# Mutating an antibody Fv against UPF0235 protein azo3464

The target is azo3464, a small bacterial protein of the UPF0235 family. The site on it combines a polar loop, neighboring strands with several basic side chains, and a largely hydrophobic patch where strand meets helix.

Target sequence: MADWVREAADGSLTLTLHIQPGARQTGFAGLHGEAMKIRLAAPPVDGKANAALCAFLADFCEVPKSAVTLVSGETSRAKRVRVETKTPGLAGRLRALG

Starting Fv: VH: DVQLQESGPSLVKPSQTLSLTCSVTGDTDELDVWSWIRKFPGNRLEYMGYVDGDESPFYNPSLKSRISITRDTSKNQYYLDLNSVTTEDTATYYCANDDMAYWGQGTLVTVSA VL: DIVLTQSPATLSVTPGNSVSLSCRASQSVLNMLHWYQQKSHESPRLLIKAASQRVSGIPSRFSGSGSGTDFTLSINSVETEDFGMYFCQQYVSMPATFGGGTKLEIK

Here is the predicted structure of the unmutated complex.
């Protein structure tokens, strides 16, 4: 089983993602290797796709946008994103998607 | 606007492969995504998967390795193969576009000995 | 998978009266929920996208509301052509999933 959600001791999560921009609808699209695939309704332009990704994750995780940080992969479809959260059970909700 | 039409056999024997074709006409893009959905007796709808013009297909884990969805872009045709069918696979099969705003008319496939 | 539970299973109504159909999700789907109508021997027809956005050509008597886990499709002054099945569908996460449906029938 791929584990695209990693929990840190401080409660933050690191997500391993595969991003496909240019979709008609944003959503989680199942596992892609070791990563969770997300299709984004955003143009394949660096800043716009990354901003849309962080906004979607902030909304889904119910955290402020400032709590979602792109850790790696700024110009790559393979990305890692950190989510700062105090919400118990969020990691489980995310793992249930894939 | 797009128009979709399913075609294939209406009767398949258990253990065989169910093979259907979705033919698409109208305003299409090479990167469009095409889905297969089925409706069982009793009105339960199940999303089966999609084929993408740019990425690997998605298959519903409920169908495991039994499903294959492929495409022939030059013909605007999209194919569903469902292996090792049983009577539980009796359903009306639909193809649809990415956001499922456009659906084919549906084709009833009965799996029976 | 995200489970969508629709209630009631059957709703009997006299034409001209108004109704509300419920769809409840097992976890948040944000506003990423569609409503479909399906009449006997027809394909599903998209009515409402993104919880509340009526599709072009759909009569104004149809409206959608809700977000997160609780969603409602409202039909003001039901017409005879409105009878049939209604399904909700989430698209926040693959596989897309559908509710079990509500049958709207003449009283």
């Amino acid at each position: 089983m791929a584990d695209w959600v990693r929990e840190a001791a401080d409660g933050s999560l690191t997500l391993t993602l595969h991003i496909q921009p240019g979709a008609r609808q944003t959503g989680f699209a199942g596992l892609h290797g070791e990563a969770m695939k997300i299709r984004l309704a955003a143009p394949p332009v660096d800043g716009k796709a990354n901003a849309a990704l962080c906004a979607f994750l902030a909304d889904f995780c119910e955290v402020p946008k400032s709590a979602v940080t792109l850790v790696s992969g700024e110009t790559s479809r393979a990305k890692r994103v950190r989510v700062e959260t105090k919400t118990p059970g969020l990691a489980g909700r995310l793992r249930a998607l894939g | 606007d797009v128009q979709l039409q399913e075609s294939g056999p209406s009767l398949v024997k258990p253990s065989q492969t169910l093979s259907l074709t979705c033919s698409v006409t109208g305003d299409t893009d090479e990167l469009d995504v095409w889905s297969w959905i089925r409706k069982f007796p009793g009105n339960r709808l199940e999303y089966m998967g999609y084929v993408d013009g740019d990425e690997s297909p998605f298959y519903n884990p409920s169908l495991k390795s039994r499903i294959s969805i492929t495409r022939d872009t030059s013909k605007n045709q999209y194919y569903l193969d469902l292996n090792s069918v049983t009577t539980e696979d009796t359903a009306t099969y639909y193809c649809a576009n990415d956001d499922m705003a456009y659906w084919g008319q549906g084709t009833l496939v009965t799996v029976s000995a | 998978d995200i489970v969508l539970t629709q209630s009631p299973a059957t709703l009997s109504v006299t034409p001209g009266n108004s109704v509300s159909l419920s769809c409840r999700a097992s976890q948040s789907v944000l506003n990423m929920l569609h409503w479909y109508q399906q009449k006997s021997h027809e394909s599903p027809r998209l009515l409402i996208k993104a919880a509340s956005q009526r599709v072009s050509g759909i009569p104004s008597r149809f409206s959608g509301s809700g977000s997160g886990t609780d969603f409602t499709l409202s039909i003001n002054s039901v017409e005879t052509e409105d009878f049939g099945m209604y399904f909700c569908q989430q698209y926040v996460s693959m596989p897309a999933t559908f509710g079990g449906g509500t049958k709207l029938e003449i009283k």

All structures and outcomes here come from a computational model, so they are plausible predictions that no measurement has confirmed. Numbering is sequential along each chain. Binder residues carry the label VH or VL, and unlabeled residues belong to the target.

In the starting design, acidic VH residues pair with the target's R39 and R77, while VL touches Q25 and covers F28, F56 and F60. Each round mutates the baseline, the best design so far.

## Round 1: VL Y91H

VL Y91H, in CDR-L3, is predicted to destabilize the complex greatly. The tyrosine rests against Q25 in the target's loop, whereas the histidine cannot be placed reliably. A smaller, more polar ring may give the glutamine too little surface to lie on. The baseline keeps tyrosine.

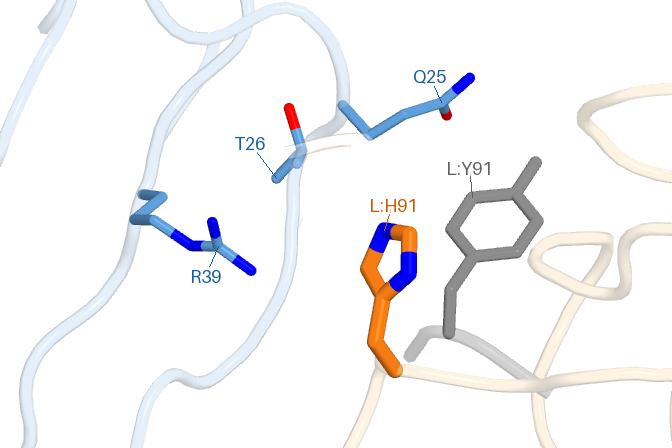
VL Y91H is shown with the old side chain in gray, the new one in orange, and target residues Q25, T26 and R39 in blue. Each close-up shows one of several predicted models, with close polar atoms joined by dashes; the text follows the consensus of the predictions, so the two can differ.

## Round 2: VL S93Q

With VL S93Q, also in CDR-L3, computed binding goes up. Serine touches F28, while glutamine reaches L97 on a target helix. The longer side chain probably covers the edge of the hydrophobic patch while keeping a polar tip for water. The mutation joins the baseline.

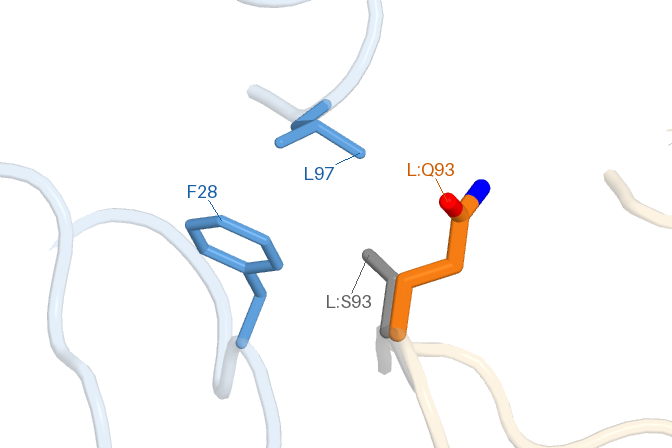
VL S93Q is shown with target residues F28 and L97.

## Round 3: VH D98M

Computed binding drops sharply with VH D98M in CDR-H3. The aspartate forms a salt bridge with R39, lies against R24 and hydrogen-bonds to its backbone. Methionine, whose position is uncertain in the model, has no carboxylate to replace those polar interactions, which likely explains the loss. Aspartate stays.

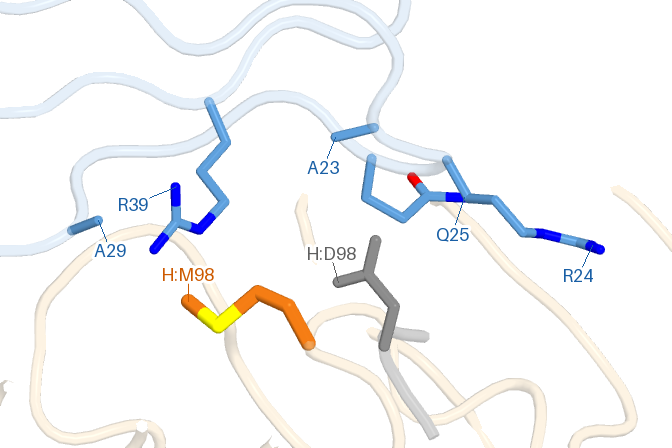
VH D98M is shown with target residues including R24, Q25 and R39.

## Round 4: VH E55H

VH E55H, in CDR-H2, leaves computed binding about the same. Glutamate hydrogen-bonds to H18 and forms salt bridges with K37 and R77, while histidine makes no lasting contact. The contacts do not explain why this costs so little, although exposed salt bridges often barely repay the cost of shedding water. The baseline is unchanged.

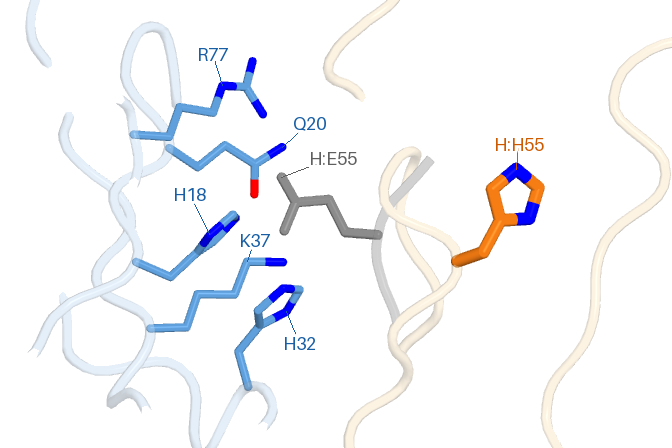
VH E55H is shown with target residues including H18, K37 and R77.

## Round 5: VH L31N

In CDR-H1, VH L31N is predicted to stabilize the complex. Leucine has no consistent partner on the target, and asparagine only grazes Q20. An amide may suit these polar surroundings better, but so faint a contact is an incomplete explanation. The mutation is carried forward.

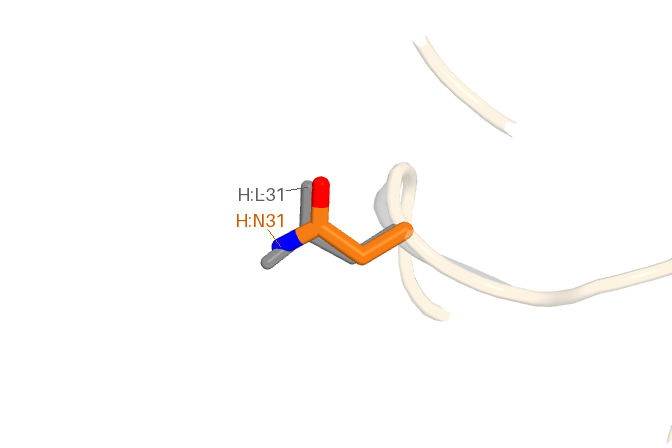
VH L31N is shown with no target residue close enough to be drawn.

## Round 6: VL M32Y

The predicted stability of the complex hardly changes with VL M32Y in CDR-L1. Both side chains sit against T26 and F56. Nearby, VL Q93 gains contact with F28 as VL L30 loses contact with F56, changes that may offset each other. Methionine remains in the baseline.

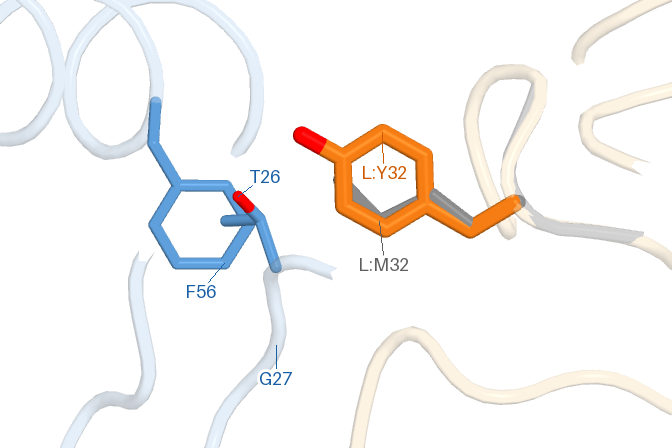
VL M32Y is shown with target residues T26, G27 and F56.

## Round 7: VL Y91E

VL Y91E sends computed binding far down. The tyrosine's packing against Q25 gives way to a glutamate with no well-defined position. As with histidine, losing the broad tyrosine ring is a plausible cause, and burying a charge could add to the cost. The mutation is dropped.

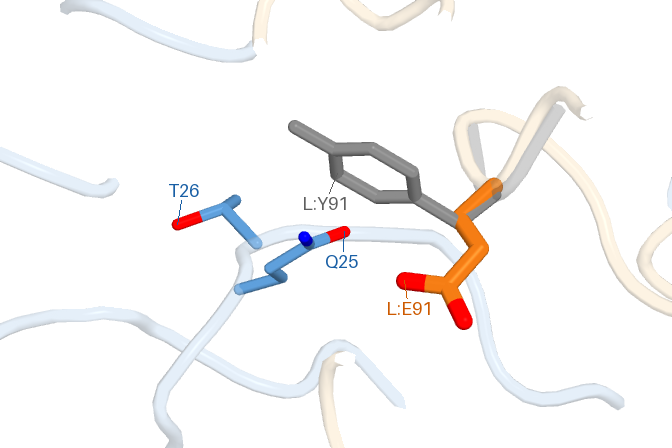
VL Y91E is shown with target residues Q25 and T26.

## Round 8: VL Q93Y

VL Q93Y is predicted to destabilize the complex severely. Tyrosine keeps the glutamine's contact with L97 and adds F60, so the contacts alone do not account for the result. A rigid, bulky ring may be hard to accommodate at this edge of the patch. Glutamine is retained.

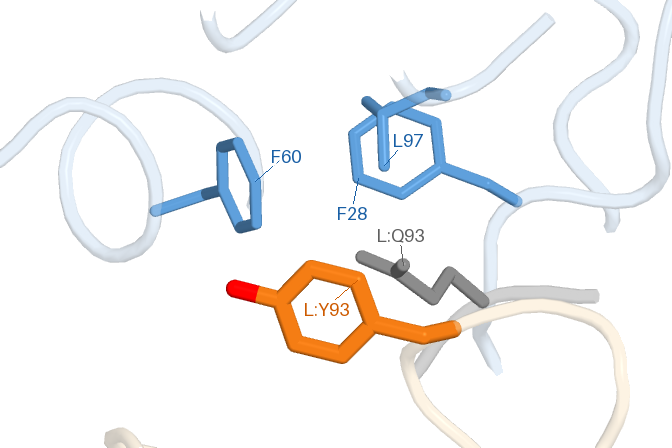
VL Q93Y is shown with target residues F28, F60 and L97.

## Round 9: VL Q93M

Computed binding goes down with VL Q93M. Methionine touches F28, F60 and L97, where glutamine touches only L97. Taken together, the variants suggest that this position prefers a side chain with reach, flexibility and a polar end over additional hydrophobic contact. The baseline keeps glutamine.

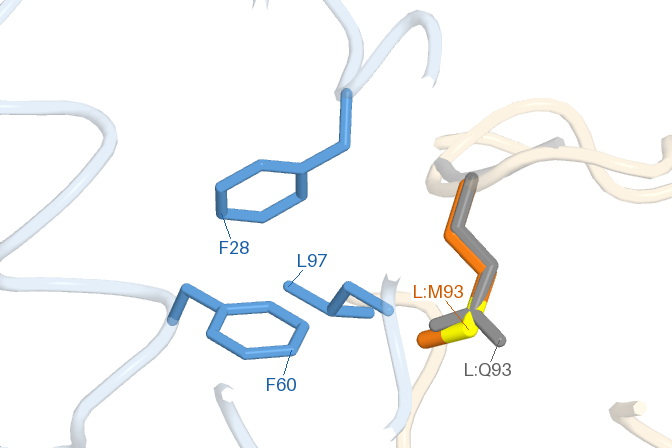
VL Q93M is shown with target residues F28, F60 and L97.

## Round 10: VL V92L

VL V92L, in CDR-L3, raises computed binding. Leucine preserves the valine's backbone hydrogen bond to the F28 backbone and its packing against F56 and F60, and it now packs against F28 too. Filling this aromatic cluster more completely appears to outweigh a lost contact between VH Y50 and A29. Leucine enters the baseline.

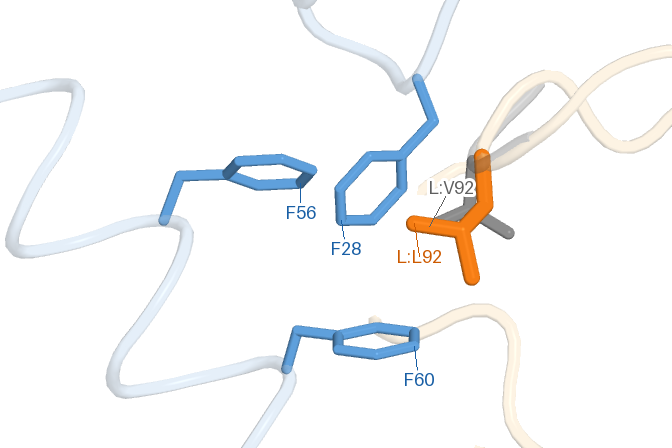
VL V92L is shown with target residues F28, F56 and F60.

## Round 11: VH D32S and VL Y91R

Together, VH D32S and VL Y91R are predicted to destabilize the complex greatly. In CDR-H1, serine gives up the aspartate's glancing contact with R24. The arginine hydrogen-bonds to Q25 in place of the tyrosine's packing, but brings a positive charge close to R39. Elsewhere, VL H34 gains packing against Q25, and VH D54 loses a hydrogen bond to Q20.

Repulsion may contribute, and a penalty for losing tyrosine would agree with rounds 1 and 7, but the two mutations' effects cannot be separated. Neither is kept.

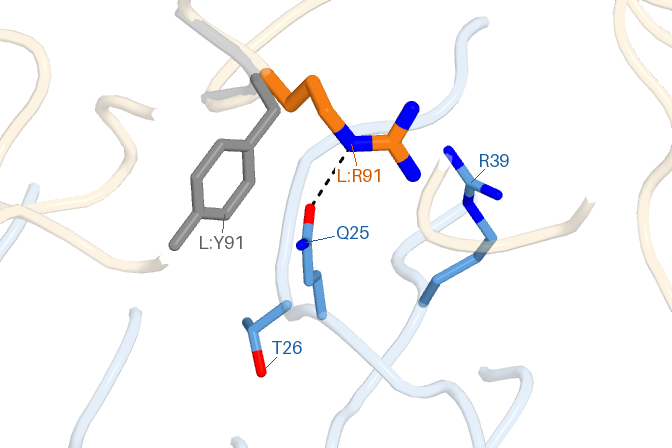
VL Y91R is shown with target residues Q25, T26 and R39.

## Round 12: VL L30F

VL L30F, in CDR-L1, lowers computed binding. Leucine lies against both D59 and F60 on a target helix, while phenylalanine meets only F60. VL M94 gains a backbone hydrogen bond with F28, but VL M32 loses T26 and VL L92 loses F56. The ring seems to disturb its neighbors' packing, and leucine stays.

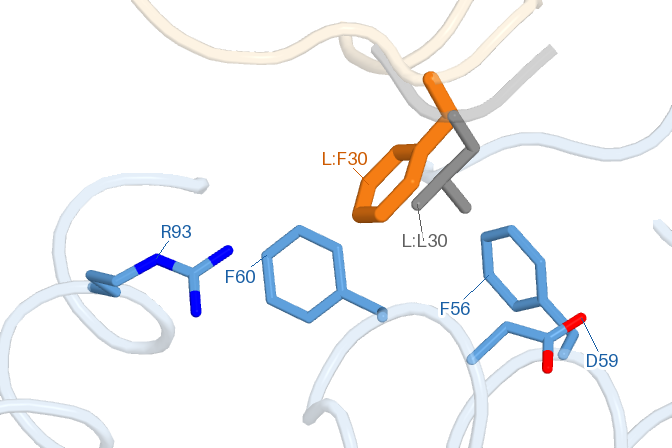
VL L30F is shown with target residues F56, D59, F60 and R93.

## Round 13: VL L30Y

With VL L30Y, computed binding falls steeply. Like phenylalanine, tyrosine keeps F60 but loses D59, and VL M32 again parts from T26. VL L92 gains L97 and VH Y50 gains R39, while VH D98 switches its salt bridge from R39 to R24 and VH D54 loses its hydrogen bond to Q20. An aromatic ring here may shift the whole Fv on the target. The baseline is unchanged.

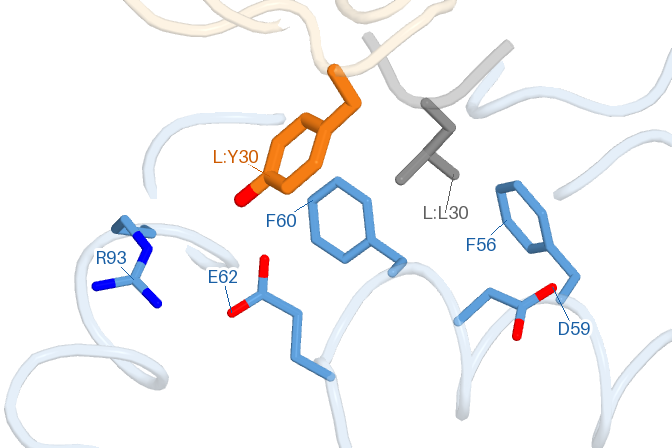
VL L30Y is shown with target residues including F56, D59 and F60.

## Round 14: VH N97G

VH N97G, in CDR-H3, is predicted to destabilize the complex. Asparagine only brushes R24 and glycine makes no steady contact, but the neighbors rearrange. VH D98 trades its bonds to R39 and the R24 backbone for a salt bridge with R24, VH D99 pairs with R39, and VH D54 loses its hydrogen bond to Q20. The asparagine may help hold the loop in a shape that flexible glycine cannot maintain. It stays in the baseline.

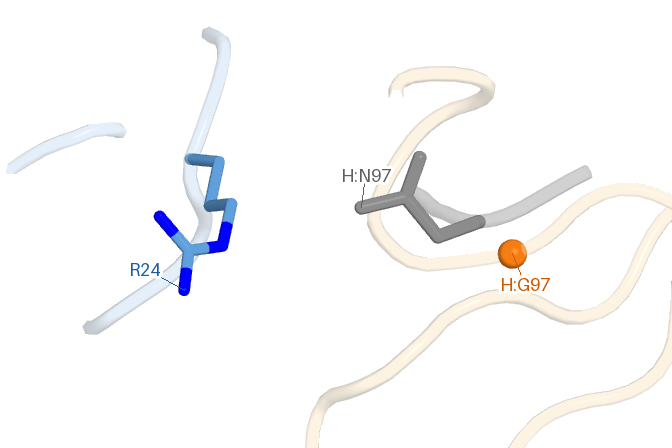
VH N97G is shown with target residue R24.

## Round 15: VH V33R and VL H34S

Computed binding goes up when VH V33R in CDR-H1 is combined with VL H34S in CDR-L1. Arginine packs against R39 as valine does, though it places like charges close together, and serine gives up the histidine's hydrogen bond to Q25. VH D54 also loses its hydrogen bond to Q20.

The likelier source of the gain is elsewhere in CDR-H1. Hydrogen bonds involving backbone atoms now link VH D27 to R24 and VH N31 to R39, and VH D32 forms a salt bridge with R24. Neither mutation can be credited alone, and both are kept.

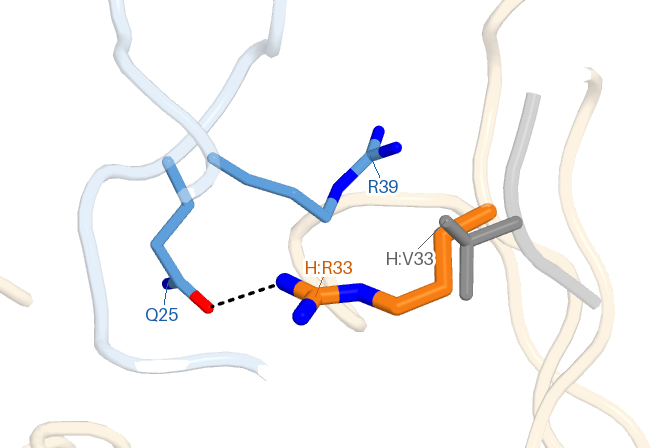
VH V33R is shown with target residues Q25 and R39.

## The design with VH L31N and V33R, and VL H34S, V92L and S93Q

The baseline after round 15 is the best design overall. Its computed binding is far above that of the starting Fv, and its interface is modelled with confidence.

Final Fv: VH: DVQLQESGPSLVKPSQTLSLTCSVTGDTDENDRWSWIRKFPGNRLEYMGYVDGDESPFYNPSLKSRISITRDTSKNQYYLDLNSVTTEDTATYYCANDDMAYWGQGTLVTVSA VL: DIVLTQSPATLSVTPGNSVSLSCRASQSVLNMLSWYQQKSHESPRLLIKAASQRVSGIPSRFSGSGSGTDFTLSINSVETEDFGMYFCQQYLQMPATFGGGTKLEIK

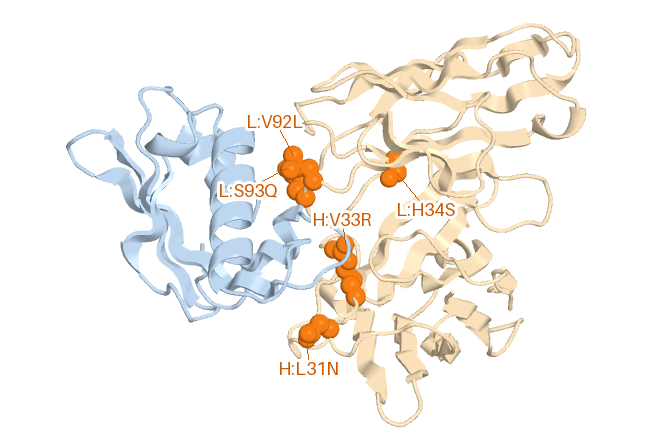
The whole final complex is shown with the target in pale blue, the binder in pale orange, and side chains that differ from the start as orange spheres.

## What this target wants from a binder

On the patch formed by F28, F56 and F60, the predictions favor leucine at VL 30 and VL 92, with the VL 92 backbone hydrogen-bonded to F28. They favor a flexible, polar glutamine at VL 93 beside L97, and tyrosine at VL 91 against Q25. VL 32 accepts methionine or tyrosine.

Around R24 and R39, they favor aspartate at VH 98, asparagine at VH 97 and VH 31, and VH R33 combined with VL S34. VH D52 and VH D54 pair with K37 in the final model, though neither is tested by mutation, and the charge at VH 55 appears dispensable.

The changes to avoid, by these predictions, are aromatic rings at VL 30, tyrosine or methionine at VL 93, histidine or a charged residue at VL 91, glycine at VH 97, and loss of the carboxylate at VH 98.